Side-chain swaps in a minibinder against a PTS EIIB protein

Our target is a PTS EIIB type-4 domain-containing protein from unclassified Elusimicrobiota.

Here is its sequence: MSIILVRIDDRLIHGQIVEGWLKPINANHILVISDDVARDRMQQILLGMAVPKGVKFTSLSVDEGAKKINDEFFAKDRVLLLVPGPEPLLRLLRQGVKFESVNVGGMHYGPGKKQILRTLCVDKDDIDTLMEIRSMGIELEGRVLPDDERMDITDVLKREMQPPDAAESGQKEINE

And here is the starting minibinder: SLFLSANTEYGRELREFYEVAKPILKAVKAMVRGTERYLEAVGNKDPAARALLKELRAAKKSAKRTLADIFDDPEFEKD

Folding the sequences together gives this model.
């Protein structure tokens, strides 16, 4: 199996990736899957500059990434797969890409997002997408760095799916 | 930034890049801001200028965010 870590990190390539993850997992190829990054040449250049010598860098759209992974283009490499959020991963899975675990490493604050863990801010779409990935039998774990405690984040996500105090206000059911 | 203070080969190389990049980026920011002011001045009367201004602002925001994330330095997102 060529993909040795699948990580969500909305900052993509930064010190935690390069200093914290590449050596411990012996990755030799960083693969960024994002339609936005694939269309942004300046961003690709800047990200490539942050990659250390001896490590390959590839940026692909979701569709092209799924095709190349499924065609075993990366089979000889030890690939760290990076995505900026959950949505690209769900699309990869729907296109037949296989992995067993997702490291939910960093999803930072933005408009409409709620902090549910120290490094994890999510909105409803994020939660729905992450829970759909989980429903496919894929572990969701919350380590920021390899030495952190491996923590399943499923229960935290489930709590955020429940509306607060819903039982006290609603005798109204869906009538349409 | 923690990795800018690191005493690794990568940390040293990135510090060197950071010190070269900052004054170059300052000059590029000034040129981009001048272009923005021109496009703002003509944008009410020229739809093409308005469209280019939108594209330039998006590209600037993306580059600043990417650099801020790479270096763990929010100063890259400031004007």
């Amino acid at each position: 199996m060529s993909i040795i870590l699948v990580r969500i990190d909305d900052r993509l390539i930064h010190g935690q990736i390069v200093e914290g993850w590449l050596k411990p997992i012996n990755a030799n190829h960083i693969l960024v899957i994002s339609d936005d990054v694939a269309r942004d040449r300046m961003q690709q250049i800047l990200l490539g500059m942050a990659v250390p010598k001896g490590v390959k860098f590839t940026s692909l759209s979701v569709d092209e990434g799924a095709k190349k992974i499924n065609d075993e283009f990366f089979a000889k490499d030890r690939v760290l797969l990076l995505v900026p959020g959950p949505e690209p991963l769900l699309r990869l899975l729907r296109q037949g890409v296989k992995f067993e675990s997702v490291n939910v490493g960093g999803m930072h604050y933005g408009p409409g997002k709620k902090q549910i863990l120290r490094t994890l801010c999510v909105d409803k779409d994020d939660i729905d997408t992450l829970m759909e990935i989980r429903s496919m039998g894929i572990e969701l774990e919350g380590r920021v760095l390899p030495d952190d405690e491996r923590m399943d984040i499923t229960d935290v996500l489930k709590r955020e799916m429940q509306p607060p105090d819903a039982a006290e206000s609603g005798q109204k059911e869906i009538n349409e | 930034s923690l990795f800018l203070s690191a005493n690794t080969e990568y940390g040293r190389e990135l510090r060197e890049f950071y010190e070269v990049a900052k004054p170059i980026l300052k000059a590029v920011k000034a040129m981009v801001r001048g272009t923005e002011r021109y496009l703002e001045a003509v944008g009410n009367k020229d739809p093409a200028a308005r469209a280019l201004l939108k594209e330039l602002r998006a590209a600037k925001k993306s580059a600043k965010r990417t650099l801020a994330d790479i270096f763990d330095d929010p100063e890259f997102e400031k004007d």

Nothing is measured in a lab: every structure and every outcome is a computer prediction.

We begin with D72G, which replaces a binder loop aspartate that has no lasting contact with the target. The predicted affinity conferred by D72G falls far below that of the running best, our starting design. The candidate cannot be placed reliably on the target. Lost contacts don't explain this, though glycine may make the loop too flexible.

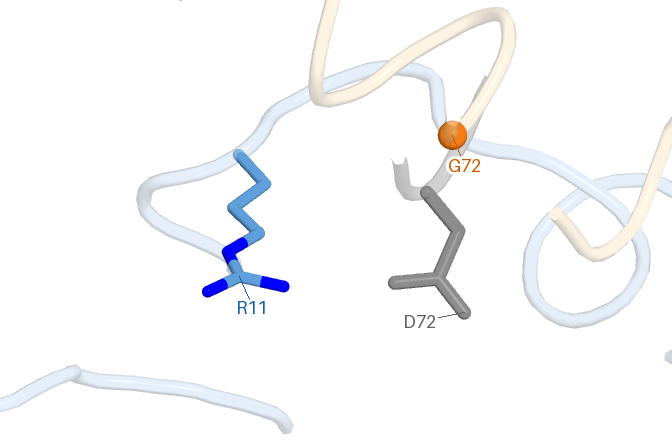
Here is D72G near target Arg11, with the old side chain in gray, the new residue in orange and the target in blue. Throughout, dashed lines are the polar contacts of just the one model drawn; the description keeps to bonds found in a majority of the models.

Next comes S62Y, in the binder's second helix, where Ser62 hydrogen-bonds to target Asp40. Here is the call: predicted binding is sharply down. No dependable arrangement of the complex emerges. Tyrosine keeps a hydroxyl, but carries it on a large ring that probably cannot fit where serine does.

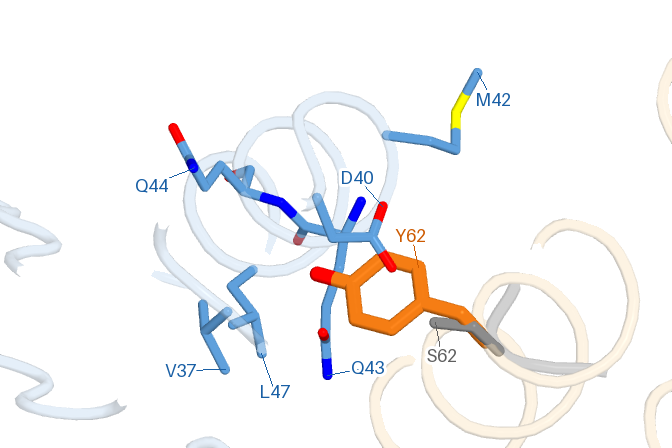
S62Y is laid onto the earlier pose, beside target Asp40, Met42 and Gln43.

Y10I takes us to the first helix. The binder's Tyr10 rests against target Val18, Glu19 and Pro52 and hydrogen-bonds to the backbone of Ala50. Relative to the running best, Y10I makes the modeled interaction much weaker. The new contacts are uncertain, but a shorter, branched side chain presumably cannot span the same surface, and it has no hydroxyl to offer.

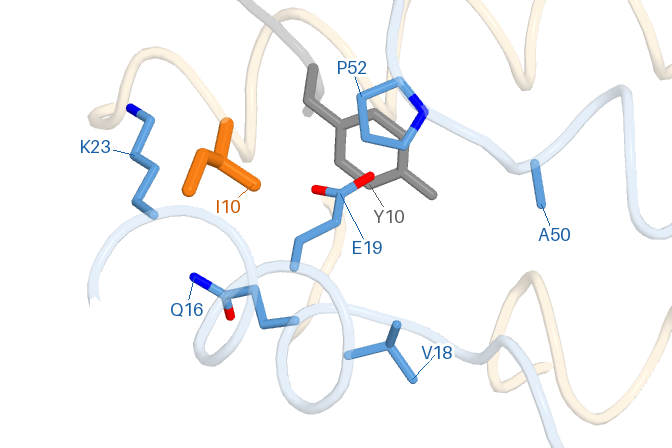
Y10I is shown with target Val18, Glu19, Ala50 and Pro52.

Now consider R65V. Arg65, on the binder's second helix, makes no consistent contact with the target. Looking at this swap, the computed binding verdict is strongly unfavorable, and the binder's position becomes unclear. The contacts offer no explanation, though valine suits a helix less well than arginine.

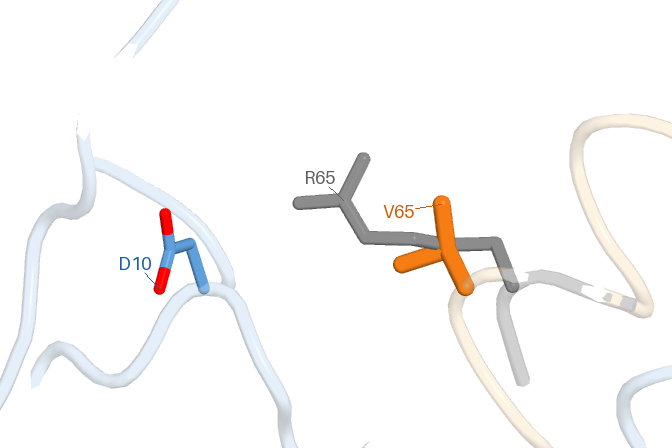
R65V is overlaid on the earlier pose, near target Asp10.

With F3T, we replace a binder loop phenylalanine that lies against target Gly15. The modeled complex suggests that F3T loosens binding, though less severely than the previous swaps. It yields no trustworthy placement. Glycine leaves the target's backbone accessible to a flat ring, and threonine may be too small to cover it.

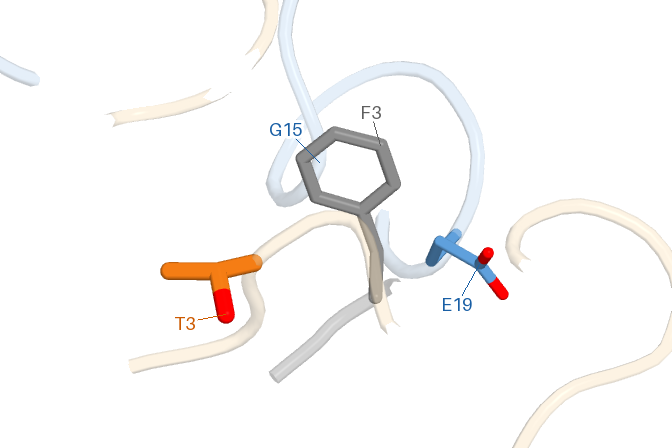
F3T appears beside target Gly15 and Glu19.

A63E changes an alanine on the binder's second helix that only grazes target Met42 and Leu46. The expected affinity with A63E trails that of the running best by a wide margin. We get no reliable view of the glutamate's contacts, but a larger, charged group is probably unwelcome beside these nonpolar residues.

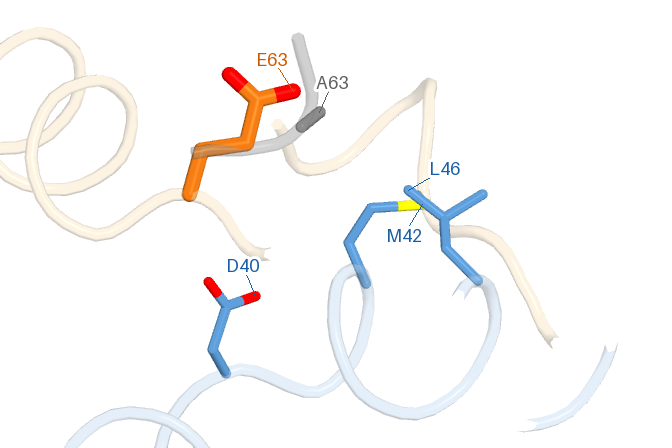
A63E is laid onto the earlier pose, with target Asp40, Met42 and Leu46.

Farther along that helix is I70L. The binder's Ile70 sits against target Leu46 and Ala50. The prediction for I70L is that binding is far down, with no well-defined complex. Leucine is just as large and similarly greasy, so the position of the branch may be what matters.

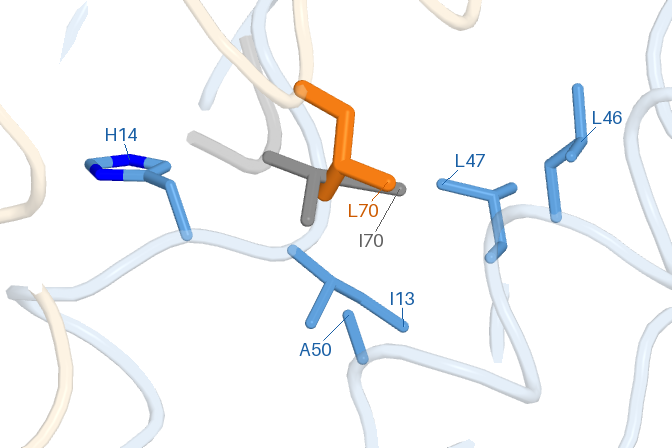
I70L is shown among target Leu46, Leu47 and Ala50.

I70E replaces the same isoleucine, with its contacts to target Leu46 and Ala50. Relative to the running best, it makes the predicted interaction far weaker. The binder has no convincing placement, plausibly because burying a carboxylate on a nonpolar patch means stripping away its water with little in return.

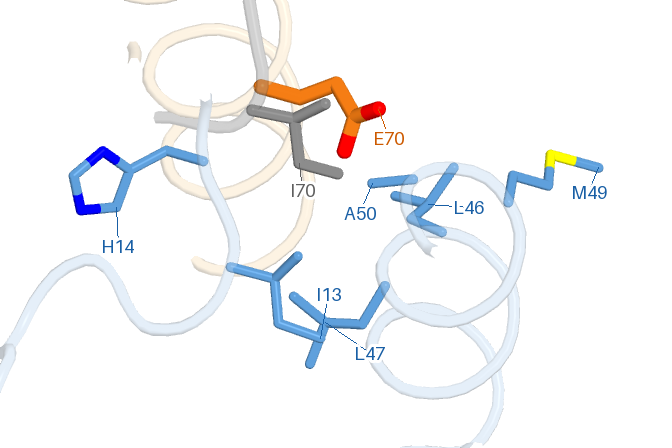
I70E is overlaid on the earlier pose, near target Leu46, Met49 and Ala50.

Back on the binder's first helix, E13I swaps out a glutamate with no regular partner on the target. The computed verdict on binding is heavily unfavorable. The complex is too uncertain to read, and no lost contact accounts for that. Perhaps the surroundings call for a polar side chain.

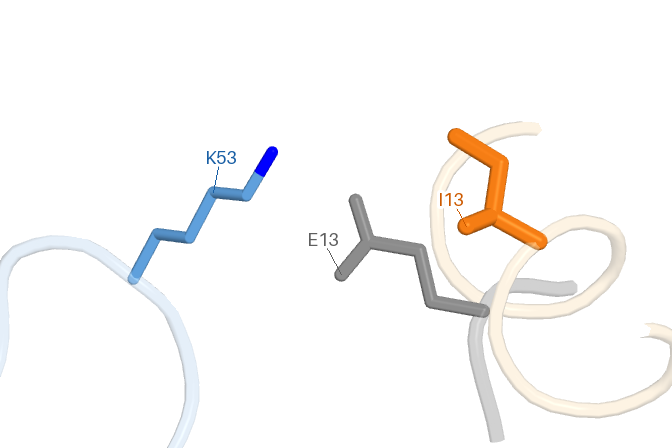
E13I is laid onto the earlier pose, beside target Lys53.

Y10F removes only the hydroxyl from the binder's Tyr10, which touches target Val18, Glu19 and Pro52 and bonds to the Ala50 backbone. The modeling suggests that Y10F greatly loosens binding, leaving the docking in doubt. Since the ring survives, we can infer that the hydroxyl matters in this design, which also fits the isoleucine result.

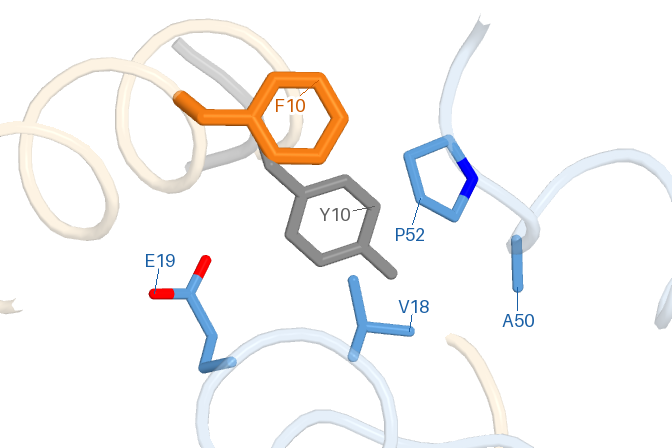
Y10F is overlaid on the earlier pose, with target Val18, Glu19, Ala50 and Pro52.

E13Q turns the binder's Glu13, which has no stable target contact, into its amide. The predicted affinity conferred by E13Q far exceeds that of the running best. Gln13 hydrogen-bonds to the backbone of target Met49, Val51 and Lys53. The likely reason is that an amide can donate hydrogen bonds to backbone carbonyls, which neither a carboxylate nor isoleucine's side chain can do. Elsewhere, binder Phe17 gains contact with target Leu46 and Ala50, and binder Ala63 settles against target Met42, while binder Thr66 loses its hydrogen bond to target Gln43. E13Q is carried forward in the new running best.

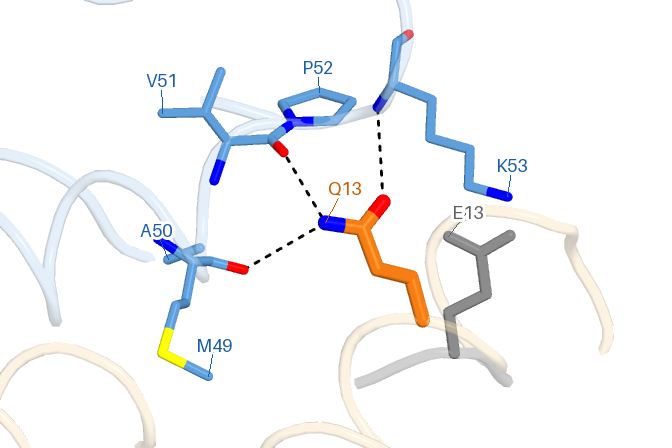
E13Q is shown alongside the target stretch from Met49 to Lys53.

On this background we meet S62Y again, with binder Ser62 still hydrogen-bonded to target Asp40. Here is the call: computed binding is steeply down. The candidate finds no clear position, so Gln13 apparently cannot make up for a bulky ring here.

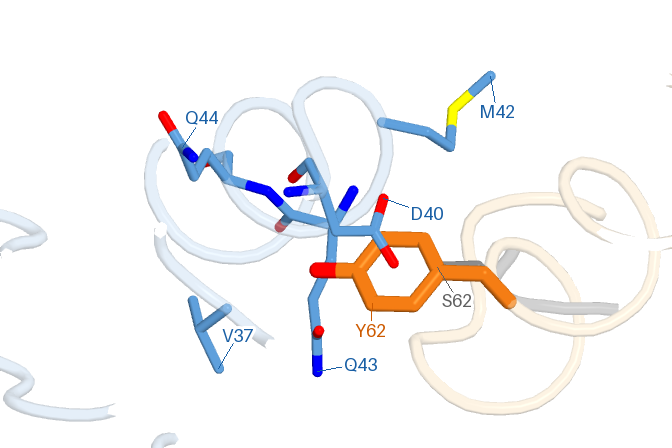
S62Y is laid onto the earlier pose, near target Asp40, Met42 and Gln43.

S62F replaces that same partner of target Asp40 with phenylalanine. Against the running best, it makes the expected interaction much weaker, and the new contacts cannot be trusted. Rings fare badly with or without a hydroxyl, which points to crowding, loss of serine's hydrogen bond, or both.

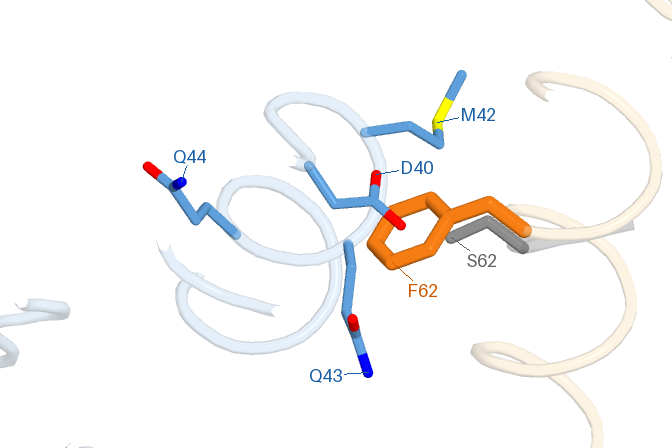
S62F is overlaid on the earlier pose, beside target Asp40, Met42 and Gln43.

Q13P replaces the binder glutamine that bonds to the backbone of target Met49, Val51 and Lys53. Looking at Q13P, the predicted binding verdict is very unfavorable. Pro13 keeps no persistent target contact, and binder Tyr10 loses its hydrogen bond to target Ala50. Proline cannot donate a hydrogen bond and probably distorts the helix too.

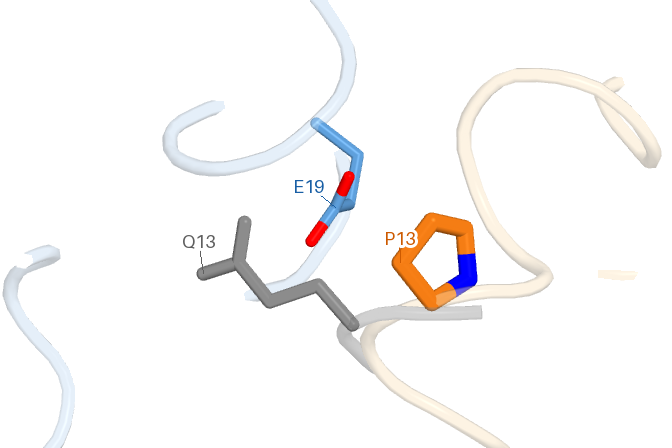
Q13P appears near target Glu19, with the old binder laid onto the new pose.

L67V shortens a leucine on the binder's second helix that leans on target Leu46. The modeled complex suggests that this loosens binding substantially, with the binder's placement unresolved. Valine may fall short of Leu46, and branching so near the backbone could also destabilize the helix.

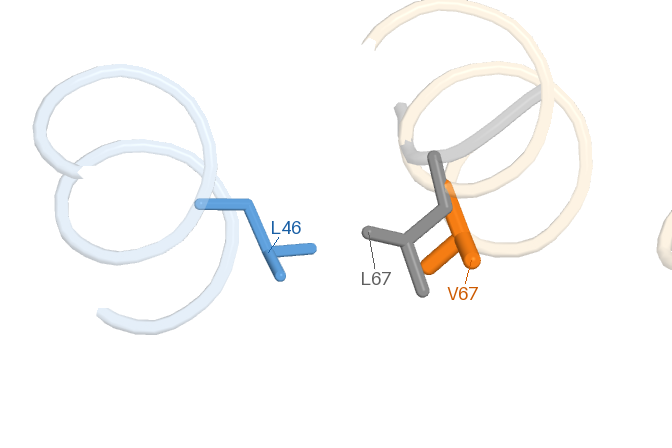
L67V is shown with target Leu46.

I70P returns us to the binder's Ile70, which now touches target Leu46, Leu47 and Ala50. The computed affinity with I70P lags far behind that of the running best. No credible arrangement appears. Proline may bend the helix and, like leucine and glutamate, presumably misses isoleucine's particular fit.

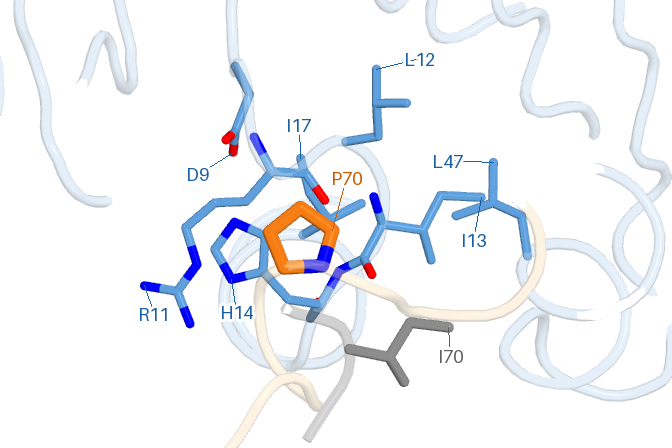
I70P is laid onto the earlier pose, near target Arg11, Ile13, His14 and Leu47.

L14F changes a leucine on the binder's first helix that just brushes target Ala50. Here is the call for L14F: predicted binding is up. Binder Phe14 presses against target His14, Gly15 and Val18, probably because its broad ring covers surface that leucine cannot reach. Binder Tyr10 changes partners, giving up target Val18, Glu19 and the Ala50 hydrogen bond for contacts with Leu22, Lys23 and Val55. This swap is kept.

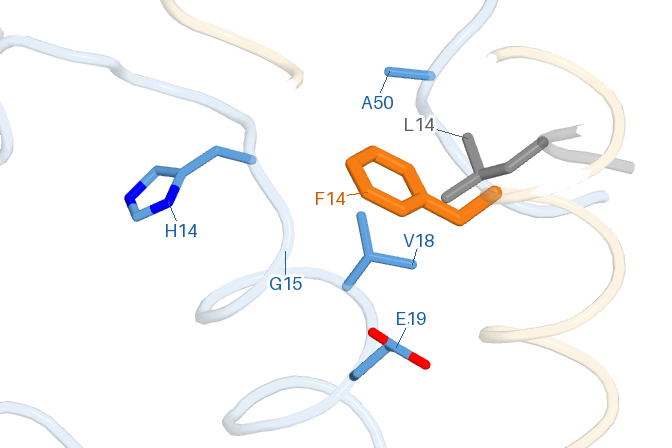
L14F is shown with target His14, Gly15, Val18 and Ala50.

The best design overall is therefore E13Q+L14F, with a confidently modeled interface and far better predicted binding than the start.

Here is its sequence: SLFLSANTEYGRQFREFYEVAKPILKAVKAMVRGTERYLEAVGNKDPAARALLKELRAAKKSAKRTLADIFDDPEFEKD

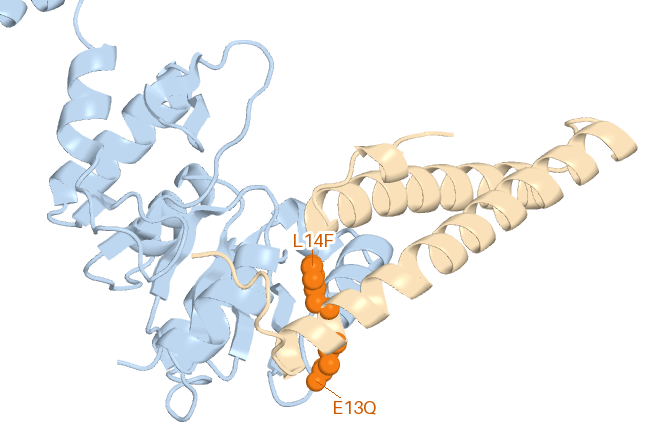
In the whole final complex, the target is pale blue, the binder is pale orange, and the side chains changed by E13Q+L14F are orange spheres.

So what does this target want? The predictions favor closely fitted, largely nonpolar cover for its Met42, Leu46, Leu47, Met49 and Ala50, supplied by binder Phe17, Ile24, Ala63, Thr66, Leu67 and Ile70. On the binder's first helix, they favor an amide at position 13, which in the final complex bonds to the backbone of target Lys53, an aromatic ring at 14, and tyrosine at 10, although the evidence for its hydroxyl comes from before L14F.

Around that core, the modeled polar contacts pair binder Ser62 with target Asp40, while salt bridges join binder Arg15 to target Glu19 and binder Asp72 to target Arg11.

In the binder, the predictions argue against rings at 62, negative charge at 63 or 70, proline in the contacting helices, and even mild changes of shape at 67 and 70. They also favor keeping Phe3, Arg65 and Asp72, a reminder that a residue with little or no visible contact at the outset may still be costly to replace.